# Mutational analysis of a minibinder against a DUF3617 domain-containing protein

The target is a DUF3617 domain-containing protein from Halomonadaceae.

Target sequence: MLRKSLIATLLVTASLPAWAFELKPGLWEQTIESNALGGETPQEMTDQQCITEEEAKDPEAAFRSDFSEAGFTDIEFTQSGNTVHASASNSYGDQDVEINITITQHSEEHTTSKTELISSETITTTQENRWIAGDC

Starting minibinder sequence: QPPRKRRSLRFFLRHFFVQVFVEALEQSERGRFVLSEALLDYLYDAIRGDPELRELFERVARRRQ

Backbone model:
């Protein structure tokens, strides 16, 4: 019995495309807090931003485009469950600058994020984003 | 009316980068924090070329006063 049972083309369960970070297109309200250098009082702002259907479909491409246009070349983007971790560093600088971003999607209408710029000091910005309308 | 395609900062990064730019200008006056020239040039051009980013920059700068 031994001949050839190898047709083992082992069928790995093909992983479907990795979970993609998805945002609902439309108008979002953003609440932003940041510590200033010096650490005295976090500043809070609100704003509204439109997400297009294109951006909503491929947020990673939008991130990579923004970092590339800002001069970063060591861009990492990783998704795990409902959380995205992204990082980049400036490879041309005479000063090392590293950016780390964590985005958590709580629902298709609600995300939070934390962004850190690490250089000689650290600037941290947190953002809460909530969808409010389907058109801008 | 100028077109819009130039450097753009998107949903998760626009506030962060504007805050970084304002902080870099203020720290440069104090001698404590320096960004690369390339990043400063990018942020300057992006903010100057986009009315919404200019408005955001003015709001951020006022709130830090």
């Amino acid at each position: 019995m031994l001949r050839k049972s190898l047709i083992a083309t082992l069928l790995v369960t093909a992983s479907l495309p990795a979970w993609a970070f998805e945002l609902k297109p439309g108008l979002w309200e953003q609440t932003i807090e940041s510590n200033a250098l010096g650490g005295e009082t976090p500043q809070e702002m609100t704003d509204q931003q439109c997400i297009t259907e294109e951006e909503a479909k491929d947020p990673e491409a939008a991130f990579r485009s923004d970092f590339s246009e800002a001069g970063f070349t060591d861009i990492e983007f990783t998704q795990s469950g409902n959380t995205v971790h992204a990082s980049a560093s400036n490879s041309y600088g005479d000063q090392d600058v590293e950016i780390n971003i964590t985005i958590t999607q709580h629902s298709e209408e609600h995300t939070t994020s934390k962004t850190e710029l690490i250089s000689s000091e650290t600037i941290t910005t947190t953002q809460e984003n909530r969808w409010i309308a389907g058109d801008c | 009316q100028p077109p819009r395609k130039r450097r753009s900062l998107r949903f998760f990064l626009r506030h962060f980068f504007v805050q970084v730019f304002v902080e870099a200008l203020e720290q440069s006056e104090r001698g404590r924090f320096v960004l690369s020239e390339a990043l400063l040039d990018y942020l300057y051009d992006a903010i100057r070329g986009d009315p919404e980013l200019r408005e955001l920059f003015e709001r951020v700068a006022r709130r830090r006063q």

All structures and outcomes described here are computational predictions, and none is a laboratory measurement.

## 1. R6Y, F11Q and F12V

Three mutations alter the loop before the binder's helix 1. R6 only grazes target E69, while F12 packs against target F21, L23 and I103. F11 sits among target L23, W28, Q49, I51 and N129, with backbone hydrogen bonds to Q30 and Q127. The mutant is expected to be a weaker binder than the starting design, which remains the incumbent. It has no reliable bound pose. Losing two aromatic rings is a plausible cause, although the mutations are not separated here.

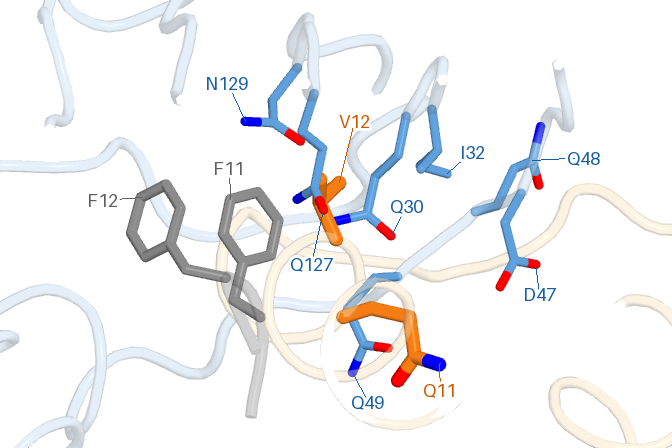
F11Q and F12V laid onto the incumbent's pose, with old side chains in gray, new ones in orange and target residues, including Q30, Q49 and N129, in blue. In every panel, a dashed line is a polar contact in that particular model; the discussion ignores those that don't recur across predictions.

## 2. V20F, F33Y and L39T

In the binder, V20 on helix 1 touches target L117 and I123, loop residue F33 brushes target S120, and L39 on helix 2 meets target F72. The combination underperforms in silico and cannot be placed confidently on the target. Crowding at position 20, an added hydroxyl at 33 or reduced hydrophobic surface at 39 could each contribute.

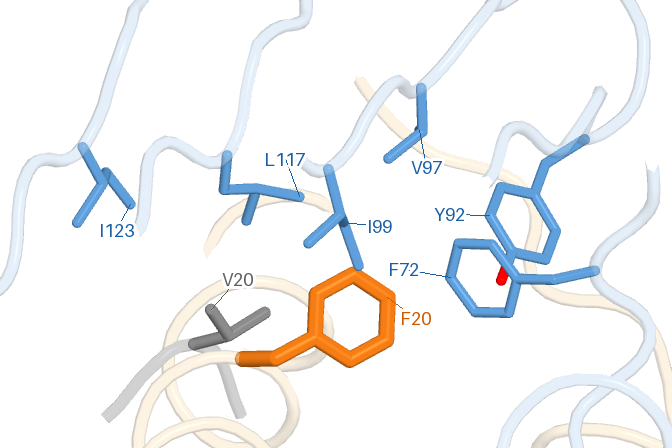
V20F with target F72, Y92, V97, I99, L117 and I123.

## 3. V34I

Binder loop residue V34 makes only marginal contact with target Q95 and S119. Isoleucine is predicted to diminish binding sharply. No dependable pose emerges, and the sparse original contacts do not explain why one extra carbon should cost so much.

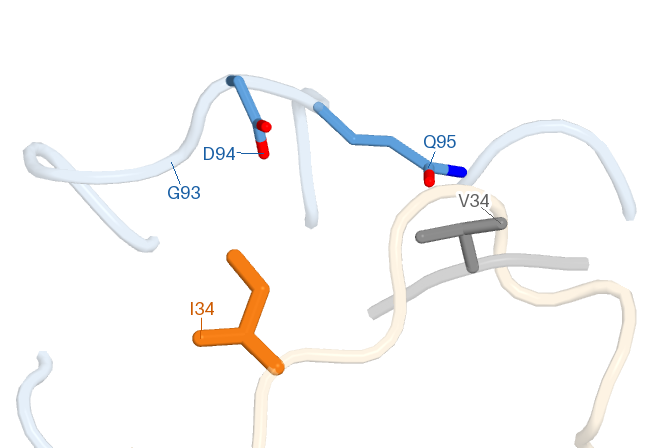
V34I superimposed on the incumbent's pose, beside target G93, D94 and Q95.

## 4. R59K

R59, on binder helix 3, packs against target M45, hydrogen-bonds to the backbone of T46 and forms a salt bridge with D47. The mutation is predicted to be harmless but offers no advantage, so the incumbent keeps arginine. Lysine reproduces all three interactions, and binder S36 gains a backbone hydrogen bond to target Q95. A long, positively charged side chain appears sufficient here.

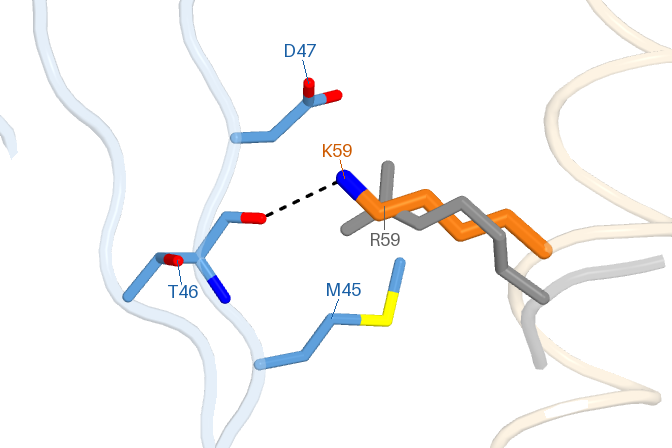
R59K with target M45, T46 and D47.

## 5. R10K, F12M and E23M

In the binder's first loop, R10 has no steady partner and F12 contacts target F21, L23 and I103. E23, on helix 1, lies against target L37. Together these mutations are predicted to be harmful, and the binding mode becomes uncertain. Flexible methionine may fill the F12 site less well than a ring does, but the other two changes cannot be excluded.

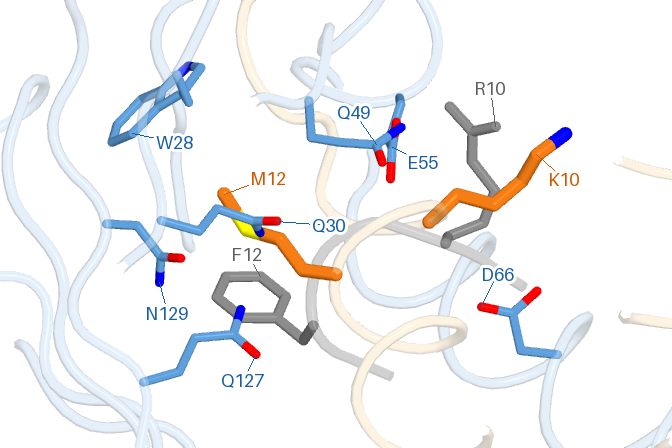
F12M and R10K overlaid on the incumbent's pose, near target W28, Q30, E55 and D66.

## 6. R59H

Histidine replaces the helix 3 arginine that engages target M45, T46 and D47. This mutant is expected to be a weaker binder, and its position on the target is unresolved. Histidine is shorter than lysine or arginine and mostly neutral, so it probably cannot sustain the salt bridge.

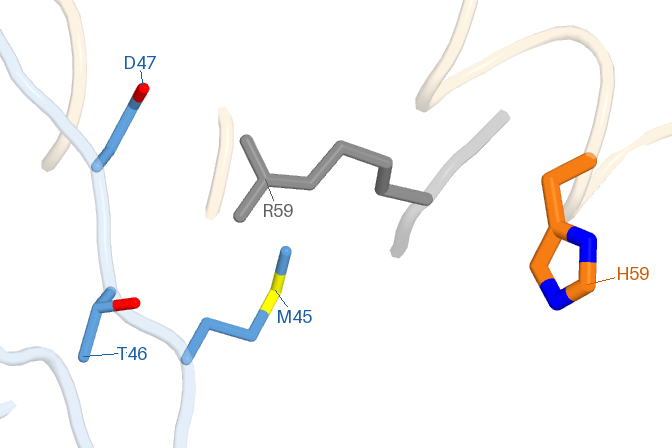
R59H laid onto the incumbent's pose, with target M45, T46 and D47.

## 7. L13E, Y42W and R59N

Each binder helix receives a mutation. L13 rests on target F67, Y42 on target E69 and A70, and R59 pairs with target D47. The set is predicted to diminish binding and yields no trustworthy pose. Placing a carboxylate against a hydrophobic ring and removing the charge at position 59 are both likely liabilities; the effect of the tryptophan is unknown.

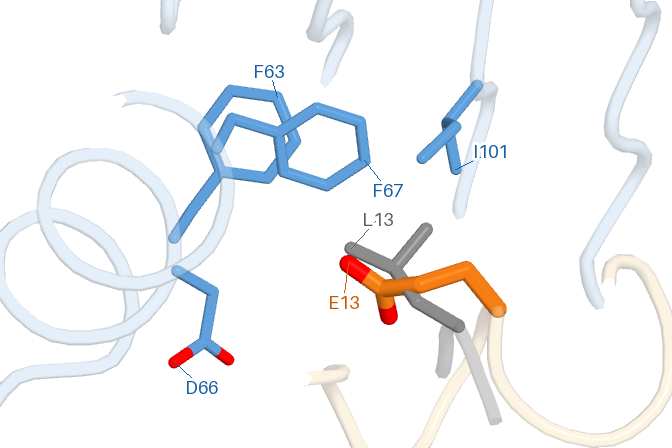
L13E with target F63, D66, F67 and I101.

## 8. F11I, Q27G and Y42E

Binder F11 occupies the site around target W28 and I51, Q27 on helix 1 touches target L37, and Y42 on helix 2 contacts target E69 and A70. In silico, the mutant underperforms the incumbent. Its contacts cannot be assigned with confidence. All three changes are suspect: isoleucine removes a well-surrounded ring, glycine tends to destabilize helices, and glutamate may repel target E69.

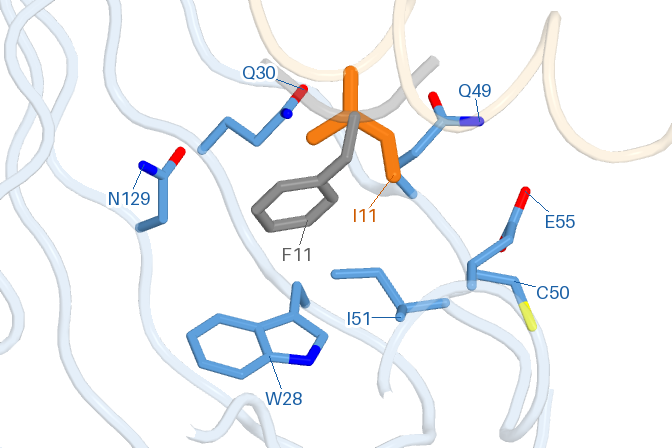
F11I among target W28, Q30, Q49, I51 and N129.

## 9. F16V

F16, on binder helix 1, lies across target strand residues T115, L117 and T125. Valine is predicted to leave binding about the same and is not adopted. The pose shifts, bringing V16 against target I99. Binder Q19 and V20 gain packing with target T125 and T115, respectively, and binder E23 hydrogen-bonds to target S34. Meanwhile, binder F11 loses target L23 and its backbone bond to Q30, and binder F17 leaves target I99. Neighboring residues seem to compensate for the missing ring.

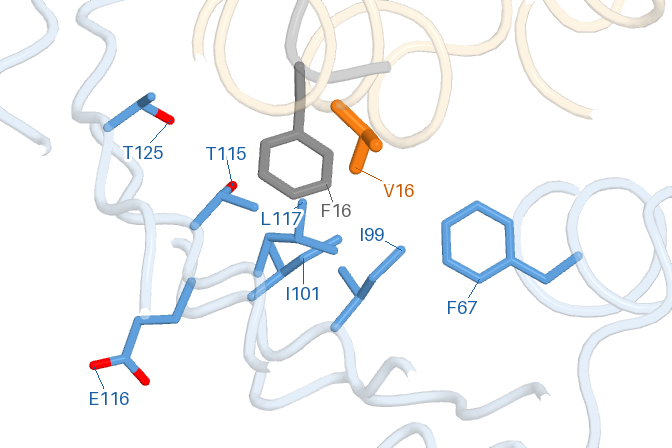
F16V with target I99, T115, L117 and T125.

## 10. F33Q

Binder loop residue F33 has only a glancing contact with target S120. Glutamine is predicted to be very harmful, and no convincing complex results. That light contact does not account for the loss. The ring may instead support the binder's own fold or shield nearby hydrophobic surface.

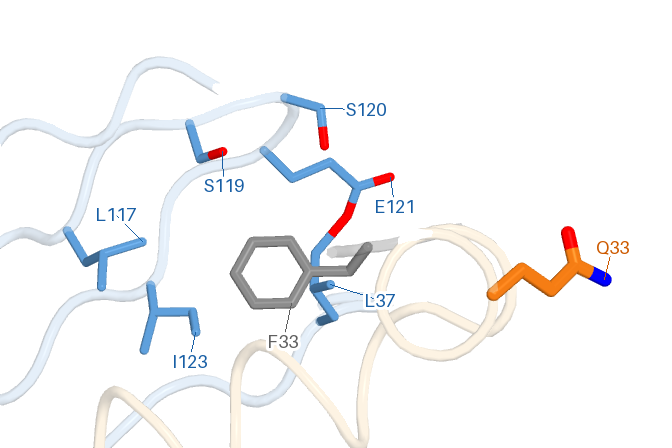
F33Q superimposed on the incumbent's pose, near target L117, S120, E121 and I123.

## 11. R10K, V34A and R59Y

Of the two binder loop residues, R10 lacks a stable contact and V34 skims target Q95 and S119. R59 supplies the helix 3 salt bridge to target D47. A weaker binder is expected from this combination, which has no well-defined pose. Tyrosine's lack of charge offers one explanation, although position 34 has also proved sensitive.

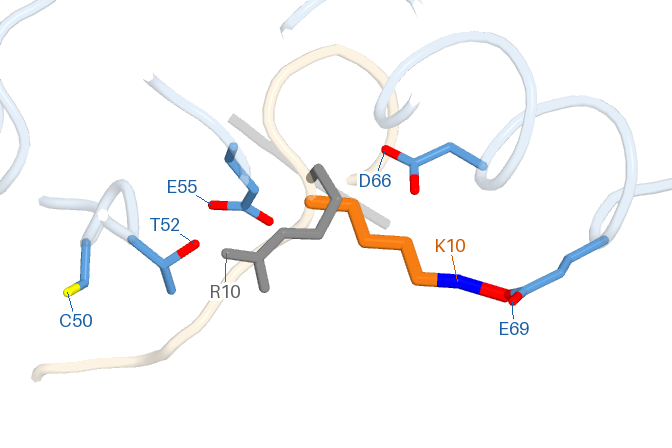
R10K with target C50, T52, E55, D66 and E69.

## 12. R59Q

Glutamine takes the place of binder R59, opposite target M45, T46 and D47. The mutant underperforms by a wide margin in silico and cannot be positioned reliably. Glutamine can donate hydrogen bonds but carries no charge. Alongside the lysine and histidine results, this suggests that ion pairing with target D47 is what matters.

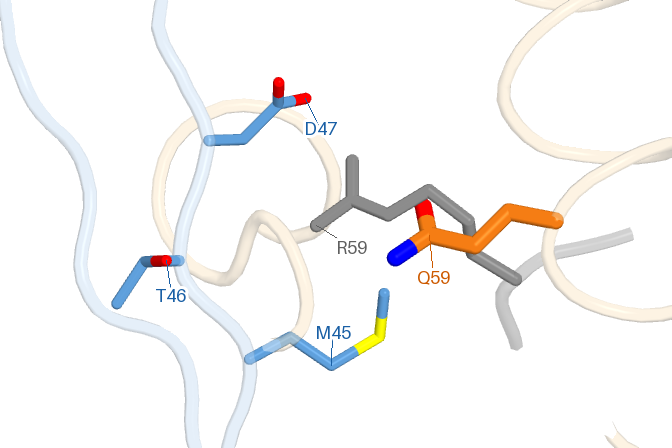
R59Q overlaid on the incumbent's pose, beside target M45, T46 and D47.

## 13. V34L

Leucine replaces binder V34, which lies at the edge of contact with target Q95 and S119. The mutation is predicted to diminish binding, and the pose is again uncertain. The contacts offer no explanation. Since isoleucine also fares poorly, the loop may have little room for a larger residue.

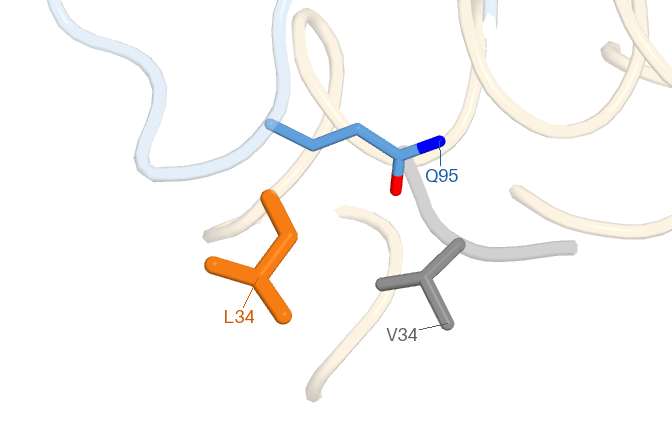
V34L laid onto the incumbent's pose, next to target Q95.

## 14. F11Q

This mutant changes only binder F11, whose ring nestles among target L23, W28, Q49, I51 and N129. It is expected to be a much weaker binder, with no credible pose. A polar amide presumably cannot replace the ring's hydrophobic packing. The starting design is still the incumbent.

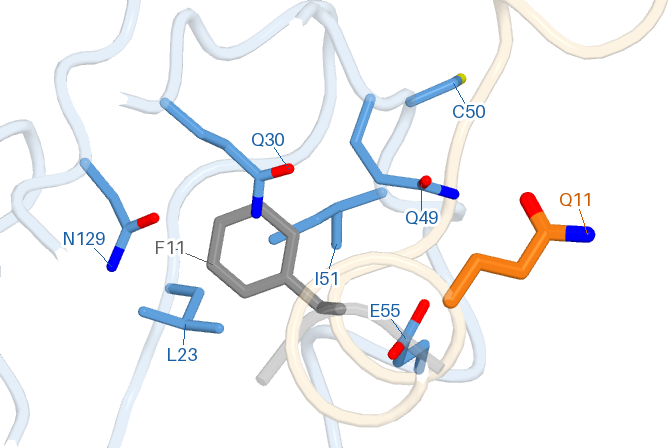
F11Q superimposed on the incumbent's pose, with target L23, Q49, I51 and N129.

## 15. R30A, S36P and R63L

R30, on binder helix 1, has no persistent target contact, and loop residue S36 just reaches target N90. R63, on helix 3, packs against target M45 and hydrogen-bonds to the backbone of E44. The mutant far outperforms the starting design in silico and becomes the incumbent, carrying all three mutations forward.

P36 packs against target Q95 and V97, L63 retains the target M45 contact without the hydrogen bond, and A30 stays unengaged. Packing also appears between binder F12 and target I101, binder Q19 and target S34, and binder F33 and target E121. Proline may stiffen the loop while adding nonpolar contact, and leucine suits a methionine partner, but no single mutation can be credited.

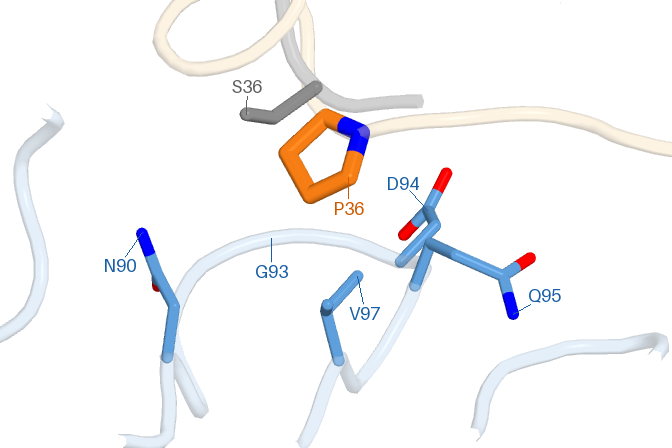
S36P with target N90, G93, D94, Q95 and V97.

## 16. R10N

In the new incumbent, loop residue R10 lightly touches target D66. Asparagine is predicted to boost binding, and this mutant takes over as incumbent. In a shifted pose, N10 packs against target F63 and makes both backbone and side-chain hydrogen bonds with target D66. Binder F12 and L13 also reach target F63, and binder R7 bonds to the backbone of target C50. In exchange, binder L9 loses target A62 and F63, and binder F11 loses its backbone bond to target Q127. The short amide probably lets the loop settle closely against the target helix.

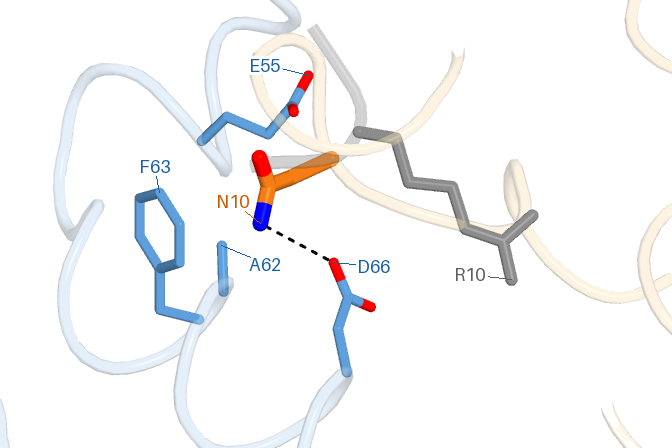
R10N with target E55, A62, F63 and D66.

## 17. H15Q

H15, on binder helix 1, now lies against target I32 and M45. Glutamine performs on a par with histidine in silico and is not retained. It keeps both contacts, while binder V34 gains a backbone hydrogen bond to target Q95. This packing apparently does not require a ring.

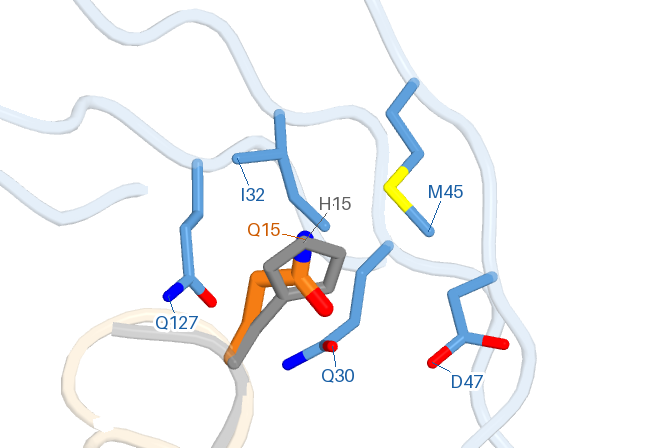
H15Q with target Q30, I32, M45, D47 and Q127.

## 18. L63P

L63, near the end of binder helix 3, contacts target L37 and M45. The mutation is predicted to be harmless, though not helpful, and leucine stays. Proline makes no lasting target contact. Binder Q19 trades its hydrogen bonds to target S34 and T125 and its contact with L37 for packing on S34, while binder E23 and F33 pick up target L37. These gains may offset the losses, and a proline so near the terminus probably disrupts little helix.

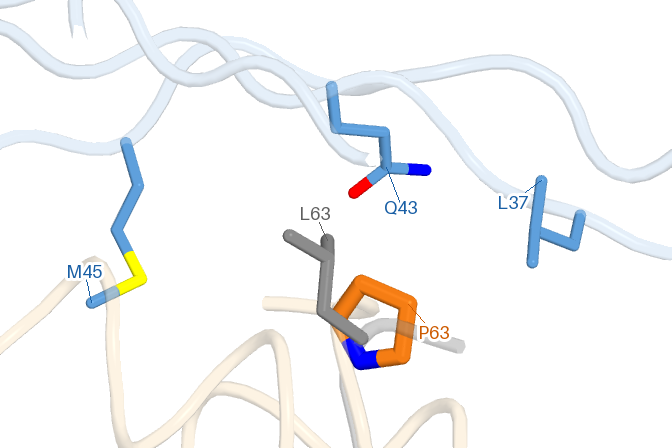
L63P with target L37, Q43 and M45.

## 19. F11W

In the incumbent, loop residue F11 packs among target W28, Q30, Q49, I51 and N129, with backbone hydrogen bonds to Q30 and E55. Tryptophan is predicted to diminish binding greatly. The pose moves, leaving W11 against target L23, I51 and E55. Binder F12 gains target A62 and binder H15 gains target Q30. However, binder R7 loses its bond to the target C50 backbone, and binder N10 loses its packing on target F63 and its backbone bond to D66. The larger ring seems to fit poorly and displace the surrounding loop.

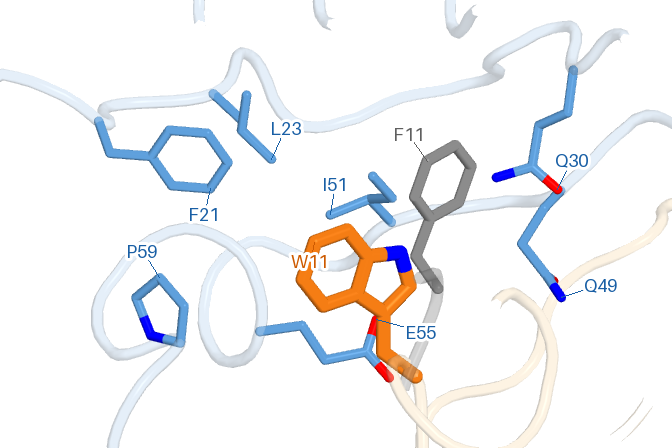
F11W with target L23, Q30, Q49, I51 and E55.

## Final design and target preferences

The best design is mutant 16, which carries R10N, R30A, S36P and R63L. Its interface is modelled with confidence, and it is expected to be a much stronger binder than the starting design.

Final sequence: QPPRKRRSLNFFLRHFFVQVFVEALEQSEAGRFVLPEALLDYLYDAIRGDPELRELFERVARLRQ

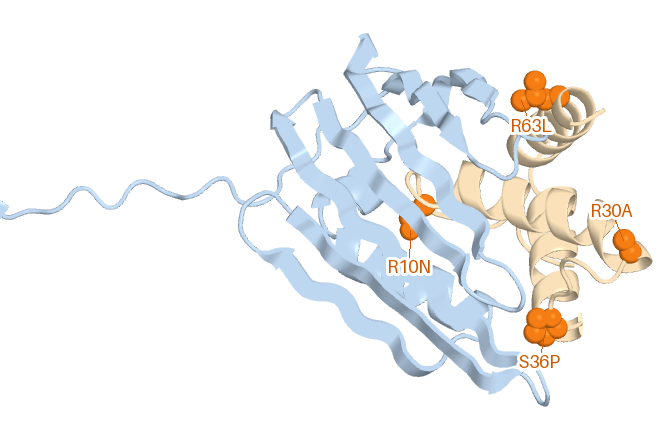
The final complex, with the target in pale blue, the binder in pale orange and side chains that differ from the start as orange spheres.

The predictions favor a hydrophobic interface built on the binder's first loop and helix 1. Phenylalanine is preferred at position 11, beside target W28 and I51. Binder F12 and L13 cover target F63, while binder F16, F17 and V20 cover the strands around target I99, L117 and I123. In the next loop, the favored design has phenylalanine at 33, valine at 34 and proline at 36, the last facing target Y92, Q95 and V97 but tested only in combination. Two target aspartates call for different partners: a short, hydrogen-bonding asparagine at binder position 10 for D66, and arginine or lysine at position 59 for D47.

Binder positions 15, 16 and 63 appear more permissive, accepting glutamine, valine and proline, respectively. The predictions argue against a polar or oversized residue at 11, glutamine at 33, larger aliphatic side chains at 34 and loss of the positive charge at 59. As positions 33 and 34 show, a residue with little target contact is not necessarily free to change.